Q: The target is the type II restriction enzyme DpnI from an unclassified Psychrobacter.

Target sequence: MNLHFNQNLAKNYKSPSQIIRVLSEDWVAKQSYCPSCNTEPLAEFTNNQPVADFYCANCNEQYELKSKQAKLSNIINDGAYDTMIERISSDNNPNFFFLTYSQEYSVNNFLIIPKHFFKPDMIVKRKPLSVTAKRAGWVGCNIDLRQVPESGKVFLVKNQQVIPRDNVTEQFQKTLFLRKQSTAPRGWTLDVWQCIDN

Starting minibinder: EAFNLKKMDYSGLSAEDFSGKDFKNMSMSEMAKFFSKMKKKAKNDDLYQFLDLLEWIYFSGHDEFSQDEFFELLDQFIKAIQ

Structure prediction before any mutation:
Amino acid sequence: MNLHFNQNLAKNYKSPSQIIRVLSEDWVAKQSYCPSCNTEPLAEFTNNQPVADFYCANCNEQYELKSKQAKLSNIINDGAYDTMIERISSDNNPNFFFLTYSQEYSVNNFLIIPKHFFKPDMIVKRKPLSVTAKRAGWVGCNIDLRQVPESGKVFLVKNQQVIPRDNVTEQFQKTLFLRKQSTAPRGWTLDVWQCIDN
Amino acid sequence: EAFNLKKMDYSGLSAEDFSGKDFKNMSMSEMAKFFSKMKKKAKNDDLYQFLDLLEWIYFSGHDEFSQDEFFELLDQFIKAIQ
């Protein structure tokens, strides 16, 4: 896994937002694999599709990417509140990749949080934006990750160290076992969570 | 309640922090350093949260706001400090 973005892709863009989108999505498509089934590469959705950013062609897991130039934080900046609530509540809700990168466009952290850890109370409203008439009443959000247990934060890259692929898929599969147990006897599911965290 | 730039407490910042800067021609690295500096200087949460939102709009990787919309918001903010 190469930790550097392909900066040559940025030549044709002026908008910082577009540059970051192109660089980070290309990196995930070329360097990442499916955390669930170890299949590579992840397939990209087109920019015009209102679904996730990536999917696994083998197991059909979907992934949305959030990126930030900073240290990893328990509070992640995001866009429209209503959009994020709809996204996590939909029948086709994605798992979420979080990527942090340096000013030199190298990956510092890359992690997956499985979709079943996302609850509506993690999506925190910002104050409404009413500075301009066009955006009057627009409400952004932050994602509060503090209630996600450490076992639910599955790193592929941690502090510039590539995590072995087998460890990543093993950790992710443990979280999928708990997702499938949503219809299982109640005591069984609770016991497994306690073992993972303890 | 919404952000109110006219009633916001700008303690820690001044018009001088924004004077003489060509924001439209700043590099991404220069803009990142600018937001980091302003967020450190902000002395109240509303000011910090508004700067944090502007930074996200600029760097987000999303198409929600155009670059022209970002600079319109920034201009309104600078006017409110003066």
């Amino acid at each position: 896994m190469n930790l550097h973005f392909n900066q040559n892709l940025a030549k044709n863009y002026k908008s910082p937002s577009q540059i970051i989108r192109v660089l980070s999505e290309d990196w995930v498509a070329k360097q990442s694999y499916c955390p669930s089934c170890n299949t590579e590469p992840l397939a990209e959705f087109t920019n015009n599709q209102p679904v996730a950013d990536f999917y696994c062609a083998n197991c059909n897991e979907q992934y949305e990417l959030k990126s930030k130039q900073a240290k990893l934080s328990n509070i992640i900046n995001d866009g429209a509140y209503d959009t994020m609530i709809e996204r996590i509540s939909s029948d086709n809700n994605p798992n979420f990749f979080f990527l942090t990168y340096s000013q030199e466009y190298s990956v510092n952290n890359f992690l997956i949080i499985p979709k079943h850890f996302f609850k509506p109370d993690m999506i925190v409203k910002r104050k409404p934006l009413s500075v301009t008439a066009k955006r009057a009443g627009w409400v952004g959000c932050n994602i509060d990750l503090r209630q996600v247990p450490e076992s639910g934060k599955v790193f592929l890259v941690k502090n510039q160290q590539v995590i072995p692929r087998d460890n990543v898929t093993e950790q992710f599969q443990k979280t999928l076992f708990l997702r499938k147990q949503s219809t299982a006897p109640r005591g069984w599911t609770l016991d497994v969570w306690q073992c993972i965290d303890n | 309640e919404a952000f109110n730039l006219k009633k916001m407490d700008y303690s820690g910042l001044s018009a001088e922090d924004f004077s003489g800067k060509d924001f439209k021609n700043m590099s991404m690295s220069e803009m990142a350093k600018f937001f980091s500096k302003m967020k450190k200087k902000a002395k109240n949460d509303d000011l910090y949260q508004f700067l944090d939102l502007l930074e996200w709009i600029y760097f987000s990787g999303h198409d929600e706001f155009s670059q022209d919309e970002f600079f319109e918001l920034l201009d309104q903010f600078i006017k409110a400090i003066q």

A: All structures and binding outcomes here are computed, not measured.

Q: What does Gln76→Glu do? This glutamine in the binder's third helix rests against target Val131.

A: It is predicted to be harmless. Glu76 only grazes target Thr132, and binder Phe50 loses Val131, while binder Trp56 gains target Trp138. The changes may offset each other, and the starting design remains the reference.

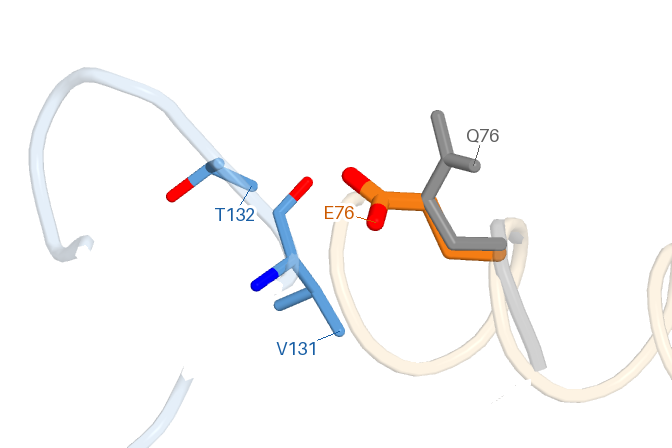
Gln76→Glu beside target Val131 and Thr132, with the old side chain gray, the new one orange and target residues blue. Dashes in these pictures mark polar contacts in a single prediction; some don't hold up in repeat predictions, and the text doesn't count them.

Q: What about Trp56→Asn with Phe65→Pro? The tryptophan, in helix 2, covers target Asn77, Asp78 and Gly79; the phenylalanine, in the following loop, meets target Leu129, Arg135 and Trp138.

A: The variant scores far below the reference, and no reliable bound structure emerges. Removing both aromatic side chains probably sacrifices much buried surface, though their effects cannot be separated.

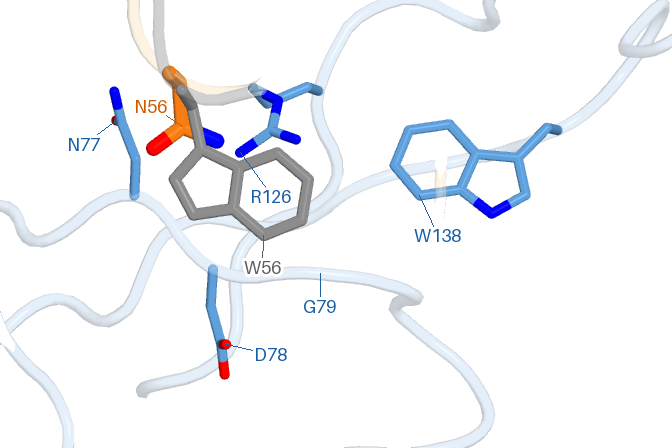
Trp56→Asn with target Asn77, Asp78, Gly79, Arg126 and Trp138.

Q: And Ser29→Ala with Phe35→Leu, in helix 1? The serine brushes target Gln103, and the phenylalanine has no lasting target contact.

A: The pair is predicted to be helpful and becomes the reference. Ala29 still just brushes Gln103, and Leu35 stays off the target. Elsewhere, binder Phe3 and Gln49 gain hydrogen bonds to target Ser130 and Arg126, respectively, so the benefit may be indirect.

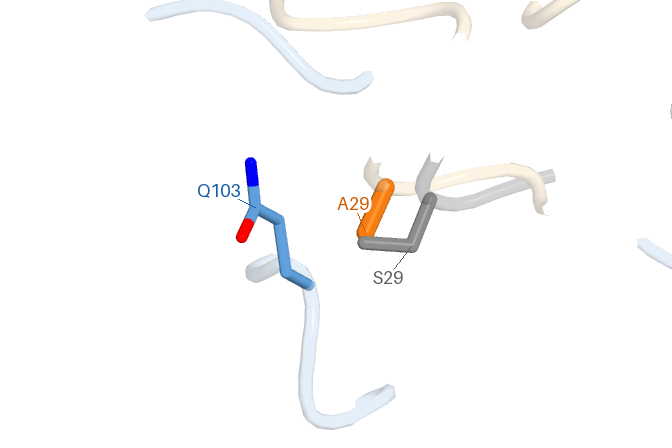
Ser29→Ala near target Gln103.

Q: How does Ala2→Lys fare with Glu69→Asp? The alanine, in the N-terminal loop, touches target Pro128; the glutamate, in helix 3, forms salt bridges with target Lys134 and Arg135.

A: Together they are expected to reduce affinity sharply. Lys2 reaches Pro128 and target Ser130, and Asp69 keeps the salt bridges, but binder Gln49 loses side-chain hydrogen bonds to target Arg126 and Asn142. Lysine may suit this positively charged region poorly, or the shorter acid may pull the binder askew.

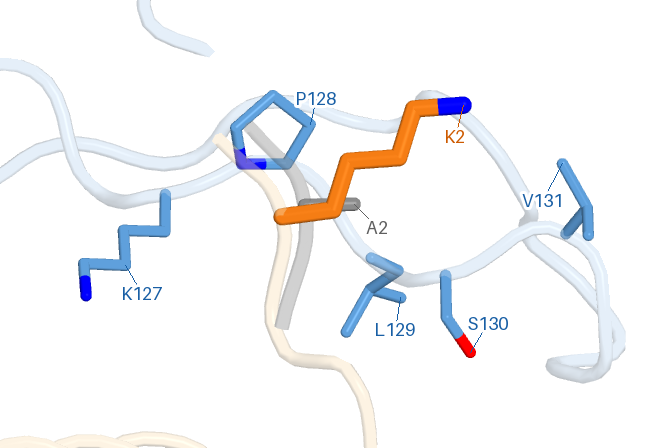
Ala2→Lys beside the target stretch from Lys127 to Val131.

Q: What of Phe3→Tyr with Leu53→Asn? Phe3 lies against target Arg126 and Lys127, its backbone bonded to target Pro128 and Ser130. Leu53, in helix 2, nestles against target Arg126, Leu129 and Trp138.

A: This variant falls far below the reference in score. Tyr3 keeps the backbone bonds. Asn53 hydrogen-bonds to Arg126 but leaves Leu129 and Trp138, plausibly a poor exchange for hydrophobic packing.

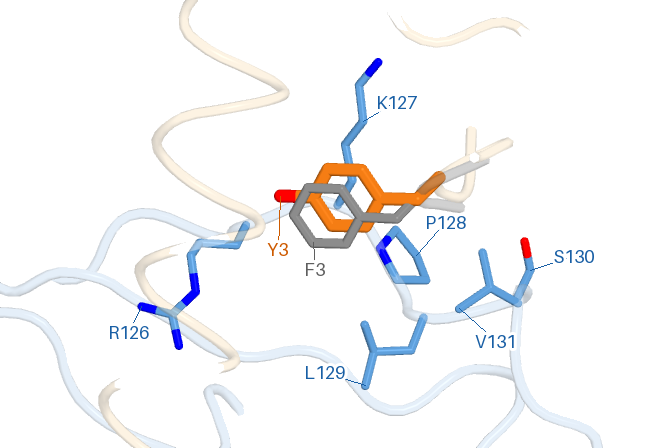
Phe3→Tyr beside the target stretch from Arg126 to Val131.

Q: Suppose Gln76→Glu is made in the current reference, where the glutamine still rests on target Val131?

A: Here it is predicted to be harmful. Glu76 hardly reaches Val131, and binder Asp52 loses packing against target Asn77 and Arg126. A charge beside valine may be unfavorable, but the contacts do not explain why the starting design tolerates it.

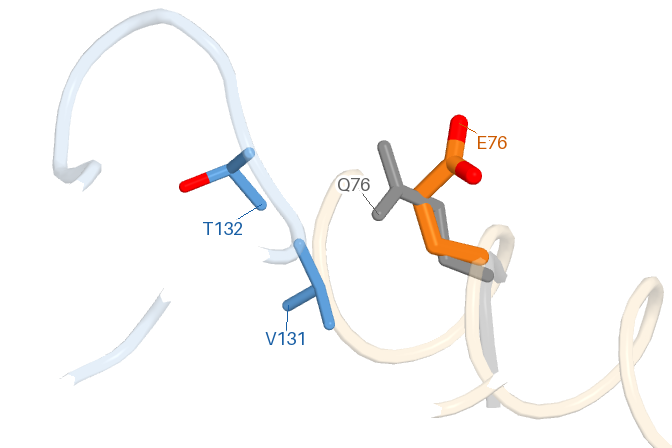
Gln76→Glu near target Val131 and Thr132.

Q: What happens with Ala2→Gly and Phe3→Tyr, where the old residues lie on target Pro128 and on target Arg126 and Lys127, respectively?

A: The variant scores level with the reference, which stands. Gly2 makes only glancing contacts, while Tyr3 keeps Lys127 and the backbone pairing with Pro128. That pairing probably matters more than alanine's methyl group.

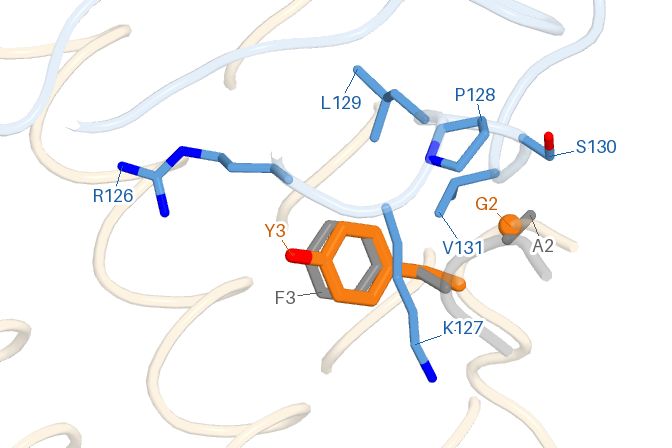
Ala2→Gly and Phe3→Tyr along target Arg126 to Val131.

Q: And Phe3→Tyr alone, changing the ring that meets target Arg126 and Lys127?

A: Predicted affinity is essentially unchanged. Tyr3 holds Lys127 and the Pro128 pairing, though it gives up Arg126 and the bond to target Ser130. This points to Leu53→Asn as the damaging swap in the earlier pair.

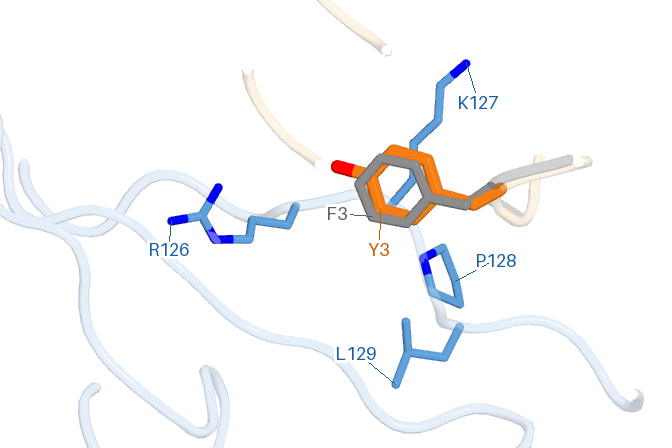
Phe3→Tyr with target Arg126, Lys127, Pro128 and Leu129.

Q: How about Glu1→Trp with Ala2→Phe? The glutamate skims target Lys127 and Pro128, and the alanine sits on Pro128.

A: A large drop in affinity is expected. Trp1 lies against Lys127 and Pro128, and Phe2 against Pro128 and target Ser130, yet binder Gln49 loses bonds to target Arg126 and Asn142. Both variants with a long or bulky residue 2 suffer, hinting at limited room, though each carries another swap.

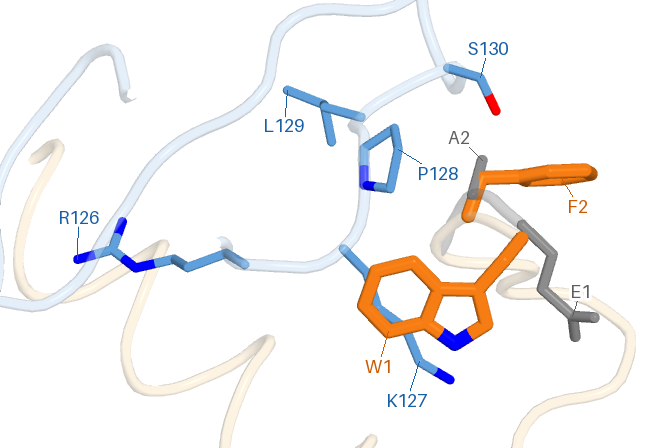
Glu1→Trp and Ala2→Phe along target Arg126 to Ser130.

Q: What about Asp52→Thr with Phe65→Ile? Asp52, in helix 2, hydrogen-bonds to target Asn77 and forms a salt bridge with target Arg126. Phe65 contacts target Leu129, Arg135 and Trp138.

A: They are predicted to be very harmful. The binder shifts, Thr52 scarcely touches Asn77, and Ile65 retains only Arg135 and Trp138. Neutral threonine cannot replace the salt bridge, a plausible cause, although isoleucine may contribute.

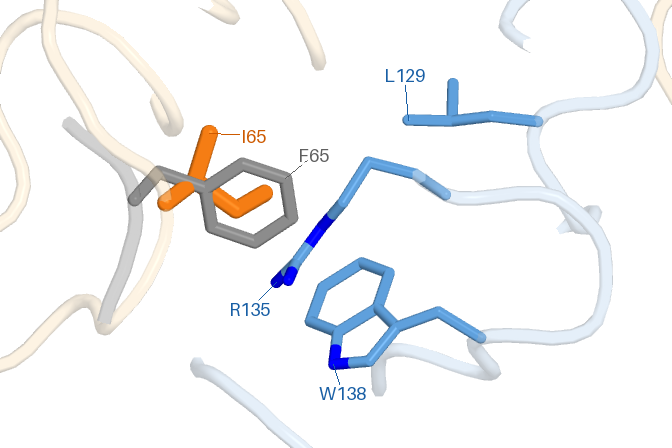
Phe65→Ile with target Leu129, Arg135 and Trp138.

Q: And Leu53→Phe with Phe65→His? Both old residues contact target Leu129 and Trp138, with Leu53 also on target Arg126 and Phe65 on target Arg135.

A: The score is far below the reference's. Phe53 keeps leucine's partners, whereas His65 has no stable hold on the target. Histidine may be too polar for this patch, or the larger Phe53 may crowd it out.

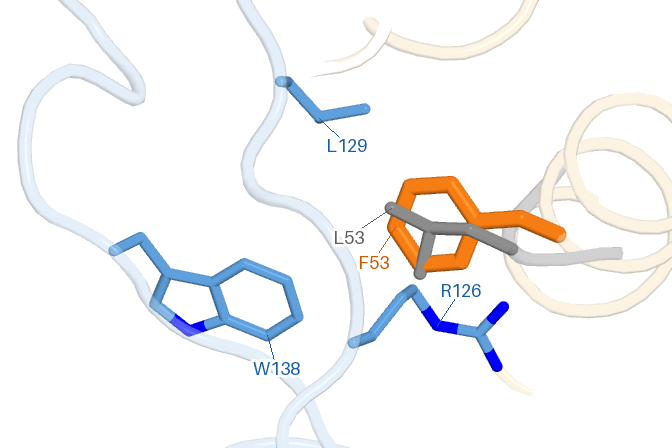
Leu53→Phe with target Arg126, Leu129 and Trp138.

Q: What does Ser60→Phe do with Phe65→Leu? Ser60, at the end of helix 2, hydrogen-bonds to the backbone of target Ser67, while Phe65 lies on target Leu129, Arg135 and Trp138.

A: The pair is predicted to be harmless, and the reference stays. Phe60 trades the hydrogen bond for packing against target Ile20, Ser67, Lys68 and Tyr101. Leu65 keeps Arg135 and Trp138, so either leucine suffices or Phe60 compensates. Ile65 keeps those same partners, so losing Leu129 does not by itself explain that variant's fall.

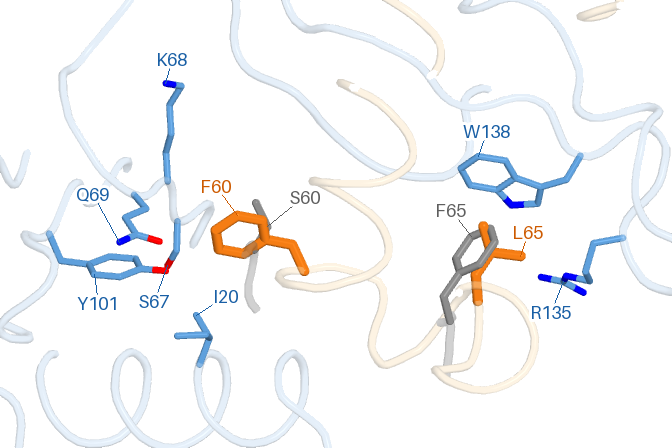
Ser60→Phe and Phe65→Leu with target Ile20, Ser67, Lys68, Gln69, Tyr101, Arg135 and Trp138.

Q: What if Leu53→Ala alone trims the side chain lying against target Arg126, Leu129 and Trp138?

A: That is expected to reduce affinity greatly. Ala53 barely reaches Arg126 and loses the rest. As with asparagine, the likely problem is an unfilled hydrophobic patch, and here no other swap shares the blame.

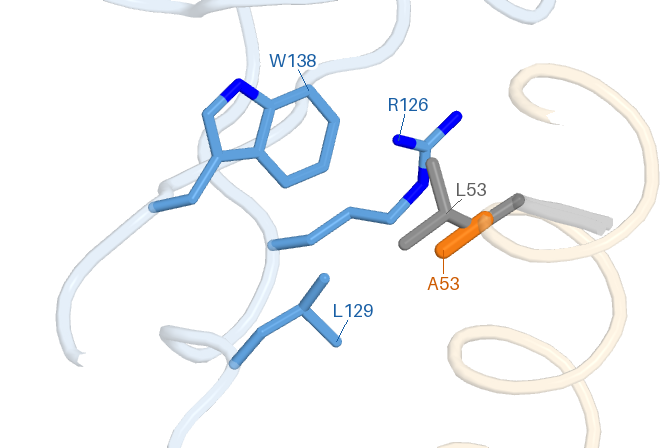
Leu53→Ala with target Arg126, Leu129 and Trp138.

Q: How do Phe59→Leu and Phe65→Thr fare? Phe59, in helix 2, touches target Gln69 and bonds through its backbone to target Tyr101; Phe65 covers target Leu129, Arg135 and Trp138.

A: The variant scores far below the reference, with no trustworthy placement on the target. Small, polar threonine probably covers the Trp138 patch poorly, but losing the Phe59 ring could matter too.

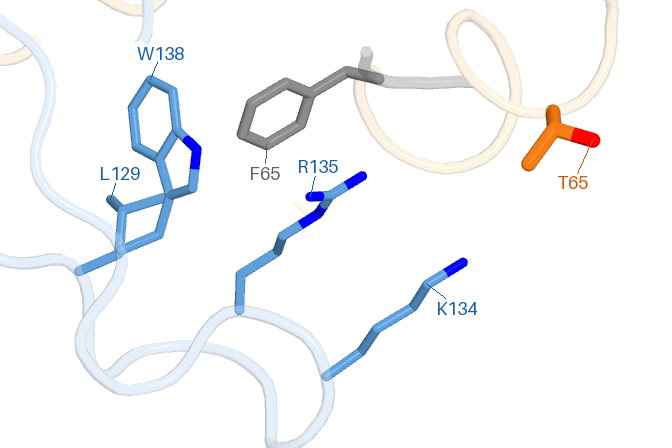
Phe65→Thr, overlaid on the reference pose, with target Leu129, Lys134, Arg135 and Trp138.

Q: What about Ser36→Lys, at a helix 1 position with no persistent target contact?

A: Affinity is expected to stay about the same. Lys36 also stays clear of the target, which probably makes its charge unimportant. The reference keeps serine.

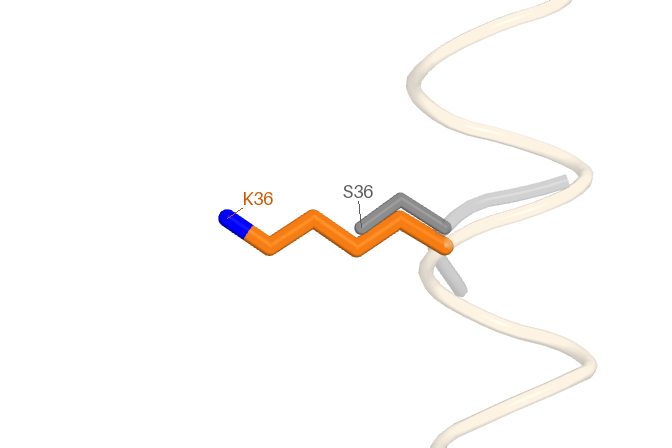
Ser36→Lys, with no target residue close enough to draw.

Q: And Ala29→Ser, restoring the original residue where alanine grazes target Gln103?

A: It scores on a par with the reference, so alanine stays. Ser29 hydrogen-bonds to Gln103 without evident benefit. Since this variant differs from the start only by Phe35→Leu, that swap probably supplies the earlier gain, perhaps through the binder's own packing.

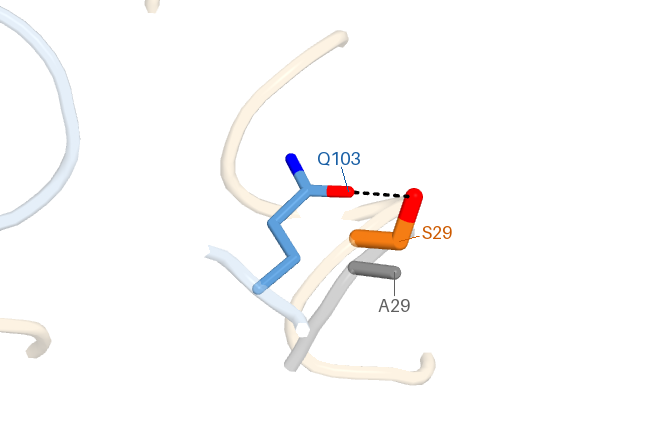
Ala29→Ser beside target Gln103.

Q: What does Ser60→Asn do to a position that hydrogen-bonds to the backbone of target Ser67?

A: It is expected to enhance affinity, and the variant becomes the reference. Asn60 keeps that bond, while binder Met28 gains target Ile19 and binder His62 gains target Arg21. However, binder Gln49 loses its bonds to target Arg126, and binder Lys39 approaches the like-charged target Lys68. The longer amide may seat the binder better, but the contacts do not settle the cause.

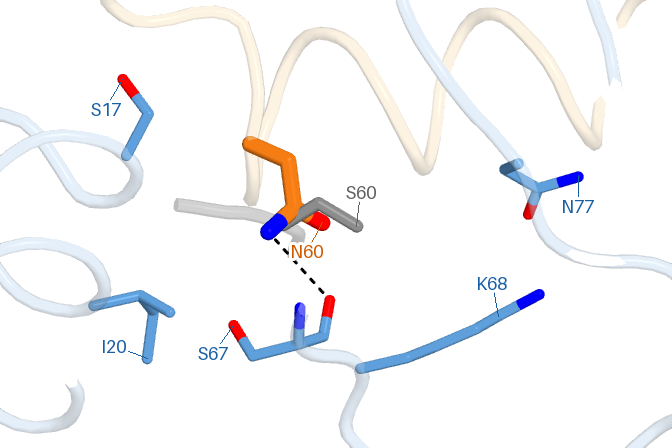
Ser60→Asn with target Ser17, Ile20, Ser67, Lys68 and Asn77.

Q: How does Phe3→Tyr fare in this reference, where Phe3 lies on target Lys127 and its backbone bonds to target Pro128 and Ser130?

A: Again it is predicted to be harmless, and the reference stands. Tyr3 keeps Lys127 and Pro128 but drops the Ser130 bond. The hydroxyl appears to add nothing useful.

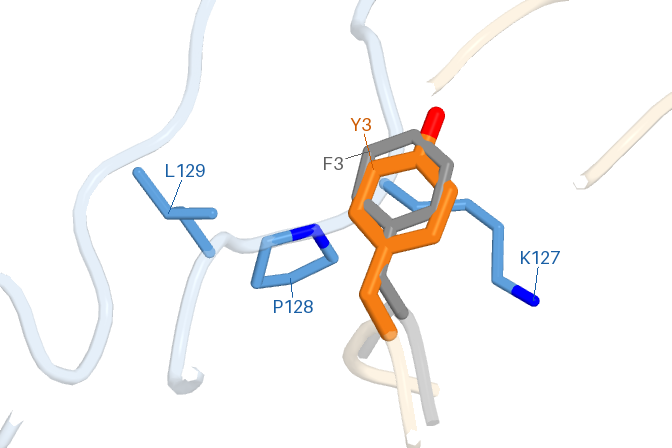
Phe3→Tyr with target Lys127, Pro128 and Leu129.

Q: Which design is best overall?

A: The one carrying Ser29→Ala, Phe35→Leu and Ser60→Asn. It scores above the start and has a confidently predicted interface.

Its sequence: EAFNLKKMDYSGLSAEDFSGKDFKNMSMAEMAKFLSKMKKKAKNDDLYQFLDLLEWIYFNGHDEFSQDEFFELLDQFIKAIQ

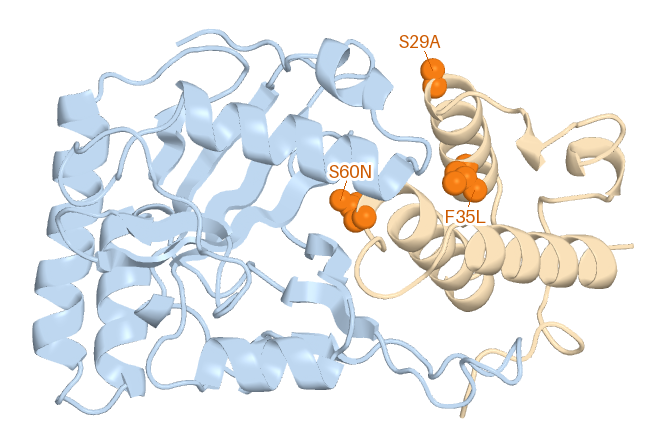
The final complex, with the target pale blue, the binder pale orange and side chains that differ from the start as orange spheres.

Q: What does this target want from a binder?

A: The predictions favor substantial hydrophobic side chains around target Leu129 and Trp138. The evidence is clearest for binder Leu53; phenylalanine suits position 65, with leucine tolerated alongside Phe60. Trp56 over target Asn77 to Gly79 also looks worth keeping, though it is never swapped alone.

Around that center, the modelled interface pairs binder acids with target bases: Asp46 with Lys127, Asp52 with Arg126, Asp63 with Arg21, and Glu69 with Lys134 and Arg135. Binder position 3 accepts phenylalanine or tyrosine, its backbone paired with target Pro128. Asparagine is favored at binder position 60, leucine probably at 35, and neutral glutamine at 76.

The predictions argue against small or polar residues at binder position 53. Less certainly, because the swaps come in pairs, they disfavor such residues at 65, bulk at 2, and losing the acid at 52.